# Designing an antibody Fv against a bacterial metal-dependent transcriptional regulator

Target sequence: MTPKREDYLKLIFELGGDEVKVNNKQIVSGLDVSAASVSEMISKLVKEDLVEHSPYQGVQLTEKGLKKASTLIRKHRIWEVFLVEHLNYTWND

Starting heavy chain (HC) and light chain (LC), each numbered sequentially: VH: EVQLVESGGGLVQPGGSLRLSCAASGFTSKAFSMSWVRQAPGKGPEWVANINGQGDETHYVDSVKGRFTISRDNAKNSLYLQMNSLRAEDTAVYYCARRDLRVRVYDYWGQGTLVTVSS VL: DIQMTQSPSSLSASVGDRVTVTCRASEFINFFLNWYQQKPGKAPKVLIYAASNLQSGVPSRFSGSGSGTDFTLTISSLQPEDFATYYCQQSLGRPATFGQGTKLEIK

Modelled complex:
């Protein structure tokens, strides 16, 4: 039941991690895992050249990480994010 | 409603400079990445530069690196493109475009401002 | 860079026709492909995102399909306002890249 490196890559991608830095707190919340587990996994992903880590700012996907993450994303998950944003957009505007 | 209005285009000689502006309204600008996308006459659009919502991450197409600088002022809901060392091949209509980061699409575009680089 | 190749470069069609435009990516982009419509003197306007999702306000005669590297935009019954240039754009790789366009002209 422990999230795997693929789960981390998918989450980072879904948070826009090719254009923005994703901090550890966002990952802790998104995967419901400890900060220690996040730090350990980020270290592995950096070693594999799948993310770059900027101290105090977070992680961002490399070109290699982006390509790998993109193969893991399912279309209906994009629909779920879009629906939440669309509803918030129409309700809040 | 979402609106994007570009300004600052014009005729300039090679080697010259221009600063483009984009006034945004109808949305919280810091929540979105913004891009400059240009279109040369008779050609398809070409992405030029992107800046994230906070303004601290920027990316450029290789042909403009070191010459162009994208910036934003979120307090004024404005996006800028400083263009230096202009070349004839930079001639294009320049659009500012809002990027919806989650669905990864340019969902709103301004009407564009023409930059002509000619002797 | 991921190159996007559109086909055809132009076509002529009549009101009421079914029209199909294709787009091929030089490498796998999953479903991260958008379609835009551009009329003369205007900015591009998004029609389809994520290969097949219709943008709000776009008529249902527009549809998109495909995944991986091969994508199709279809207009089921062409209307006078649909004469424009259509661009595909991949939204996966850096930099974002567009096709050279397909110009749809009235016959």

All structures and binding effects here are model predictions, and experiments might show something different.

## Round 1

Problem: Would LC N30→L + LC Y49→F be a predicted step backward?

Solution: Yes, predicted binding worsens. In the starting design, LC N30 hydrogen-bonds to the backbone of target S70 and I73, while LC Y49 rests against target F82. The variant cannot be placed reliably. Leucine cannot make those hydrogen bonds, a plausible cause, but neither substitution is tested alone.

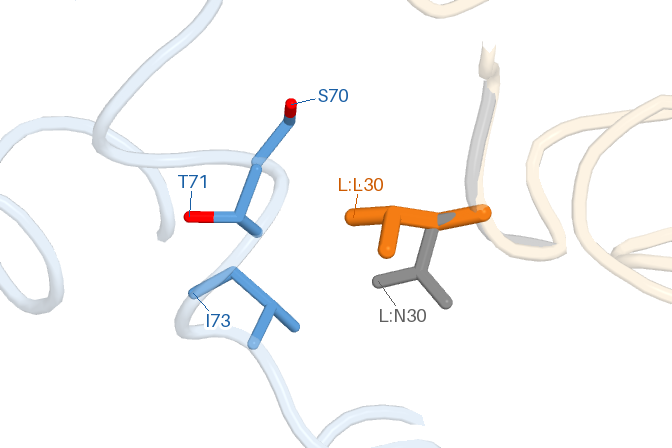
LC N30→L overlaid on the earlier pose near target S70, T71 and I73, with the old side chain gray, the new one orange and target residues blue. Each close-up shows one of several predicted models, with close polar atoms joined by dashes; the text follows the consensus of the predictions, so the two can differ.

## Round 2

Problem: How does LC F31→I fare against the incumbent, the best design so far?

Solution: It fares worse in the prediction. LC F31, in CDR-L1, lies across target I73, R74, K75 and I78. The variant has no dependable pose, perhaps because the smaller isoleucine covers less of a patch that this design relies on.

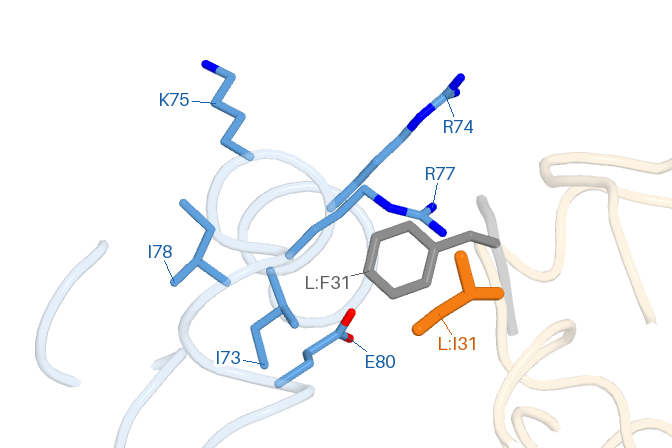
LC F31→I near target I73, R74, K75 and I78.

## Round 3

Problem: Does LC F31→I + LC L92→F leave predicted affinity intact?

Solution: No, predicted affinity drops. Besides losing the LC F31 ring, this variant enlarges LC L92, which sits against target L66 and S70. The pose is again uncertain. LC F31→I is already unfavorable alone, so the effect of LC L92→F is unknown.

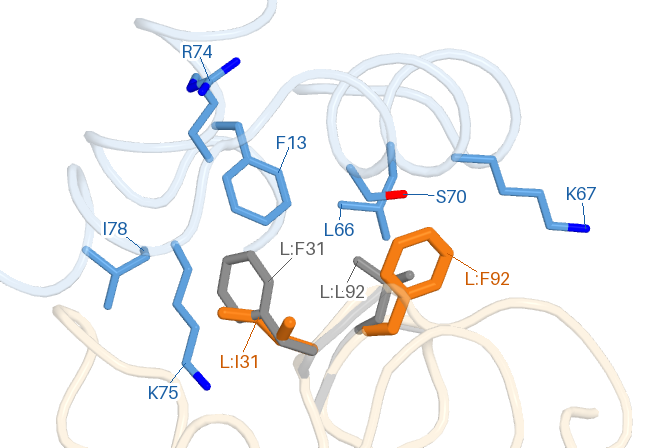
LC F31→I + LC L92→F overlaid on the earlier pose near target L66, S70, R74 and I78.

## Round 4

Problem: Is modelled binding preserved with HC V103→P?

Solution: No, it is reduced. HC V103, in CDR-H3, touches target F82, and the variant finds no convincing pose. Proline restricts the backbone and removes its amide hydrogen, which may distort the loop.

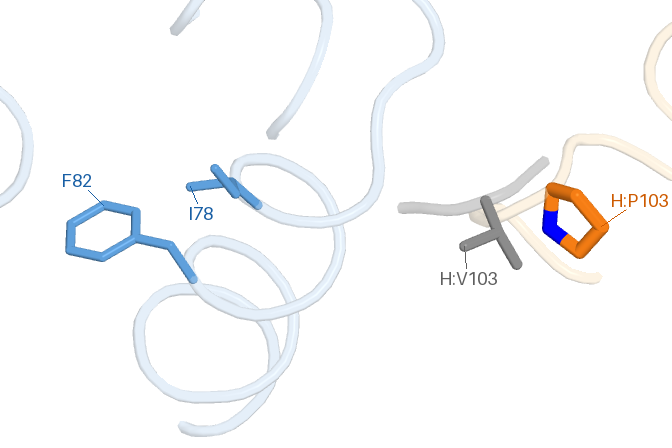
HC V103→P near target I78 and F82.

## Round 5

Problem: Would LC A96→Y set predicted binding back?

Solution: No, it is a step forward, and the variant becomes the incumbent. Alanine at this CDR-L3 position has no lasting contact, whereas tyrosine reaches target E19 with a hydrogen bond. HC V103 and LC Y49 also gain packing against target W79. Either the new bond or this closer fit could explain the gain.

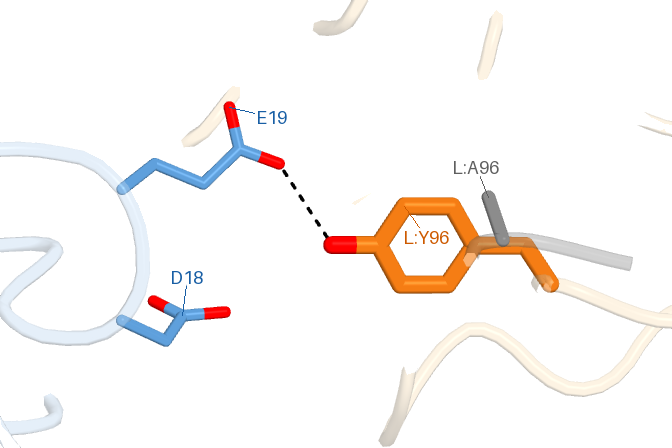
LC A96→Y near target D18 and E19.

## Round 6

Problem: How does HC R99→L compare with the incumbent?

Solution: It is predicted to fare far worse. HC R99, in CDR-H3, forms a salt bridge with target E19, and with leucine no reliable pose emerges. Leaving that carboxylate without its positive partner probably removes a central anchor.

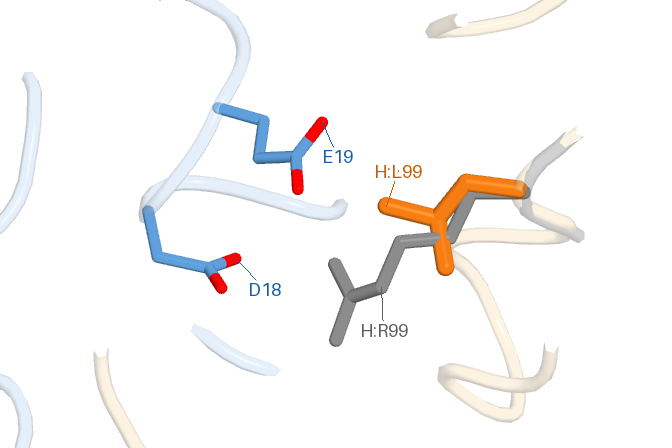
HC R99→L overlaid on the earlier pose near target D18 and E19.

## Round 7

Problem: Does computed affinity stay intact with LC G93→F?

Solution: It actually increases by a large margin, and the substitution is kept. Glycine in CDR-L3 only grazes target L66, while phenylalanine settles against both target L66 and K67. The ring likely buries an underused helical surface formed by the leucine and the lysine's hydrocarbon stem.

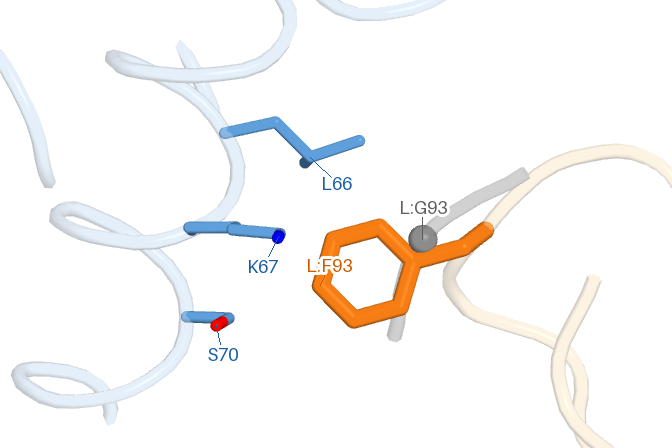
LC G93→F near target L66, K67 and S70.

## Round 8

Problem: Is predicted binding preserved with HC G55→D + HC E57→Q?

Solution: It is preserved and improved, and both CDR-H2 substitutions carry forward. HC G55 has no steady contact, but HC D55 takes over the salt bridge to target K21 from HC E57. HC Q57 instead hydrogen-bonds to target Q60.

HC N52 gains packing on target E19, and HC Q54 meets target V20 and hydrogen-bonds to the backbone of target K21. The loop appears better seated, though the credit cannot be split between the substitutions.

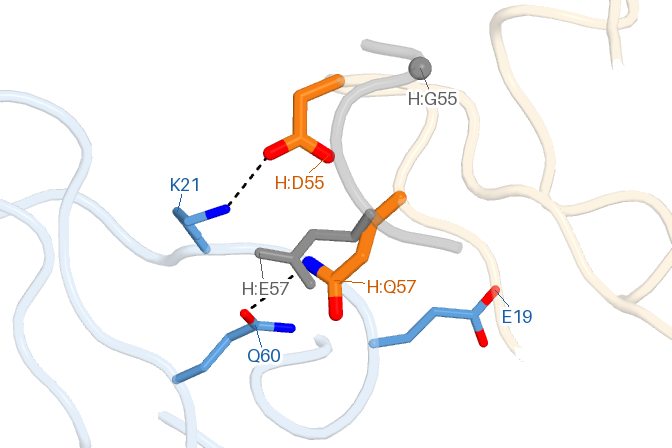
HC G55→D + HC E57→Q near target E19, K21 and Q60.

## Round 9

Problem: Would HC S33→V + HC D56→G be a step backward in the model?

Solution: No, more like standing still, so the incumbent stays. HC S33, in CDR-H1, trades its hydrogen bond to target E19 for valine packing, and HC position 56 makes no steady contact either way. LC R94 and LC Y96 make polar contacts with target E19 that the incumbent lacks, possibly compensating.

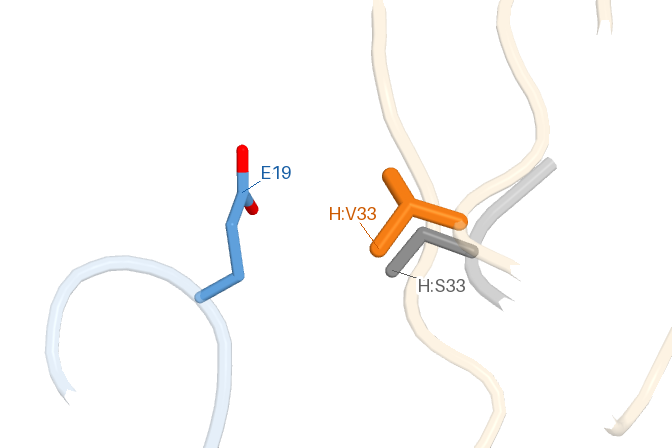
HC S33→V beside target E19.

## Round 10

Problem: How does HC L101→V + HC V105→M fare against the incumbent?

Solution: It fares about equally in the prediction and is not kept. HC L101 touches target G16 and E19, while the shorter valine reaches only E19. HC position 105 stays off the target. The pose shifts: LC E27 loses its salt bridge to target K67 and LC R94 gains one to target E19, changes that may offset each other.

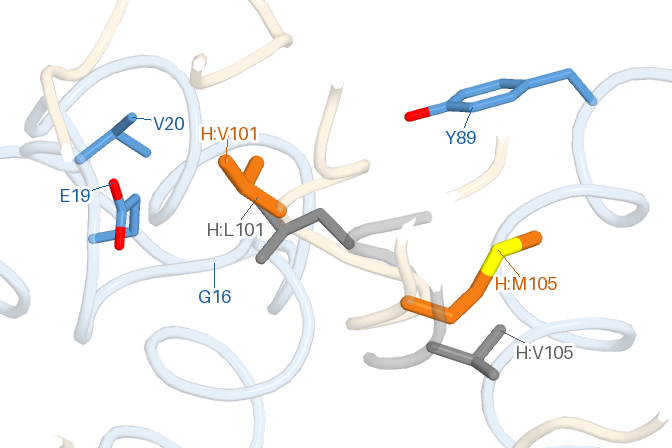
HC L101→V + HC V105→M with target G16, E19, V20 and Y89.

## Round 11

Problem: Does HC S33→V + LC F31→I leave modelled affinity intact?

Solution: Yes, it is about intact, and the incumbent stands. HC V33 again replaces a hydrogen bond to target E19 with packing. LC I31 gives up the ring's hold on target I73, R74, K75 and I78, although LC F32 picks up I73. The contrast with round 2 suggests that the strengthened interface depends less on LC F31, but HC S33→V may also contribute.

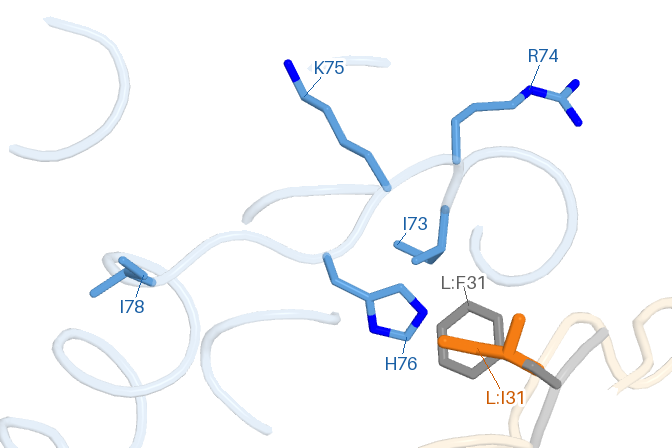
LC F31→I near target I73, R74, K75 and I78.

## Round 12

Problem: Is computed binding preserved with LC L92→W?

Solution: No, it is greatly reduced. LC L92 now nestles against target F13 and S70. Tryptophan loses target F13 and lies along target K67, S70 and T71. Elsewhere, HC N52 loses packing on target E19 and V20, and HC R102 leaves target F82. The indole seems too bulky for this site, disturbing the fit across both chains.

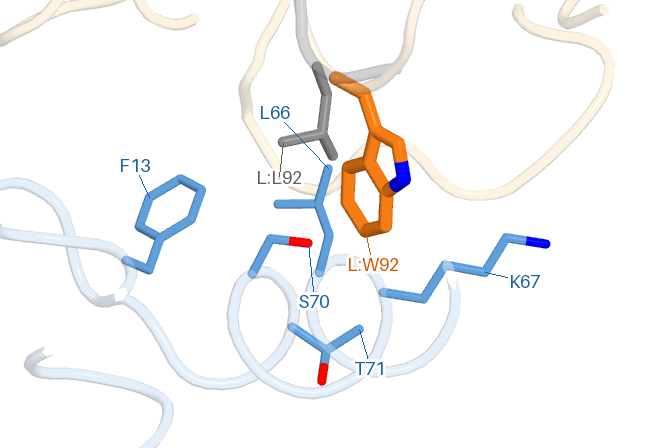
LC L92→W near target F13, K67, S70 and T71.

## Round 13

Problem: Would HC L101→V alone set predicted binding back?

Solution: No, it roughly holds its ground, leaving the incumbent in place. Valine keeps target E19 and loses target G16, with the same kind of pose shift and salt-bridge exchange as in round 10. HC V105→M therefore appears to add little there.

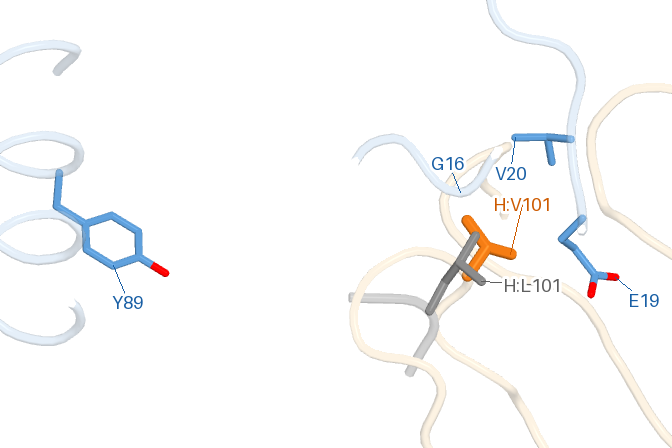
HC L101→V near target G16, E19 and V20.

## Round 14

Problem: How does HC Q57→E + HC R102→G compare with the incumbent?

Solution: It is predicted to fare about equally and is not adopted. Glutamate keeps the hydrogen bond to target Q60. HC R102 packs against target F82, whereas glycine merely brushes target W79 and L83, and HC F27 gains contact with target W91. Neither the glutamine nor the arginine looks essential, though opposing effects could cancel.

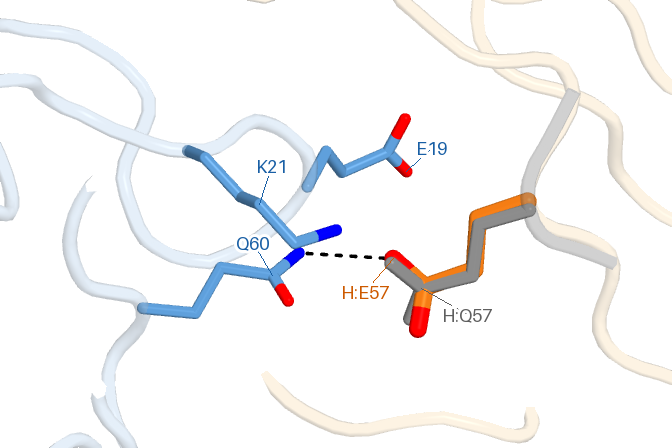
HC Q57→E near target E19, K21 and Q60.

## Round 15

Problem: Does LC R94→I leave predicted affinity intact?

Solution: No, predicted affinity drops. LC R94 hydrogen-bonds to the backbone of target D18, while isoleucine makes no stable contact. A long, positive hydrogen-bond donor probably suits this acidic loop better than a short hydrocarbon.

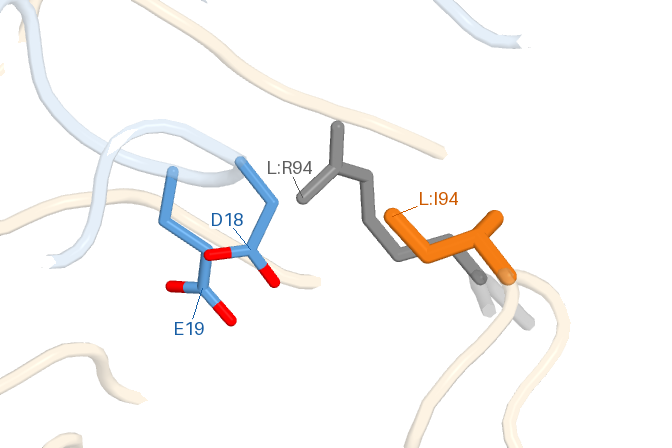
LC R94→I near target D18 and E19.

## The final design

The best design carries HC G55→D + HC E57→Q + LC G93→F + LC A96→Y. It has a confidently modelled interface and is predicted to bind far better than the start. The LC Y96 hydrogen bond from round 5 is absent from this model, so that contact is not a constant feature.

Final sequence: VH: EVQLVESGGGLVQPGGSLRLSCAASGFTSKAFSMSWVRQAPGKGPEWVANINGQDDQTHYVDSVKGRFTISRDNAKNSLYLQMNSLRAEDTAVYYCARRDLRVRVYDYWGQGTLVTVSS VL: DIQMTQSPSSLSASVGDRVTVTCRASEFINFFLNWYQQKPGKAPKVLIYAASNLQSGVPSRFSGSGSGTDFTLTISSLQPEDFATYYCQQSLFRPYTFGQGTKLEIK

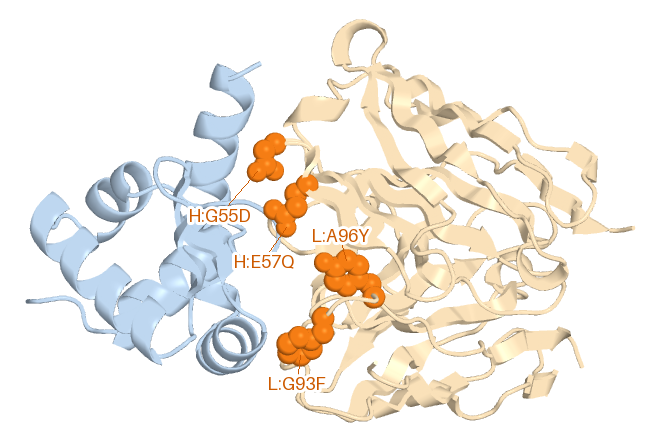
The final complex, with the target pale blue, the binder pale orange and side chains that differ from the start as orange spheres.

## What this target wants

At the loop holding target D18 and E19, the predictions favor positive, hydrogen-bonding partners: HC R99 above all, along with LC R94. HC R104 also pairs with target D18, though it is never varied. Nearby, they favor HC D55 facing target K21, together with a polar residue at HC 57 for target Q60.

Along target L66 to I78, they favor an aromatic ring at LC 93, a moderately sized leucine at LC 92 and, less firmly, the backbone hydrogen bonds of LC N30. The LC F31 ring matters mainly in the starting design. Tyrosine is preferred to alanine at LC 96, while HC 33, 56, 101, 102 and 105 appear tolerant of the substitutions tried.

The predictions argue against hydrophobic replacements for HC R99 or LC R94, tryptophan at LC 92 and proline at HC 103.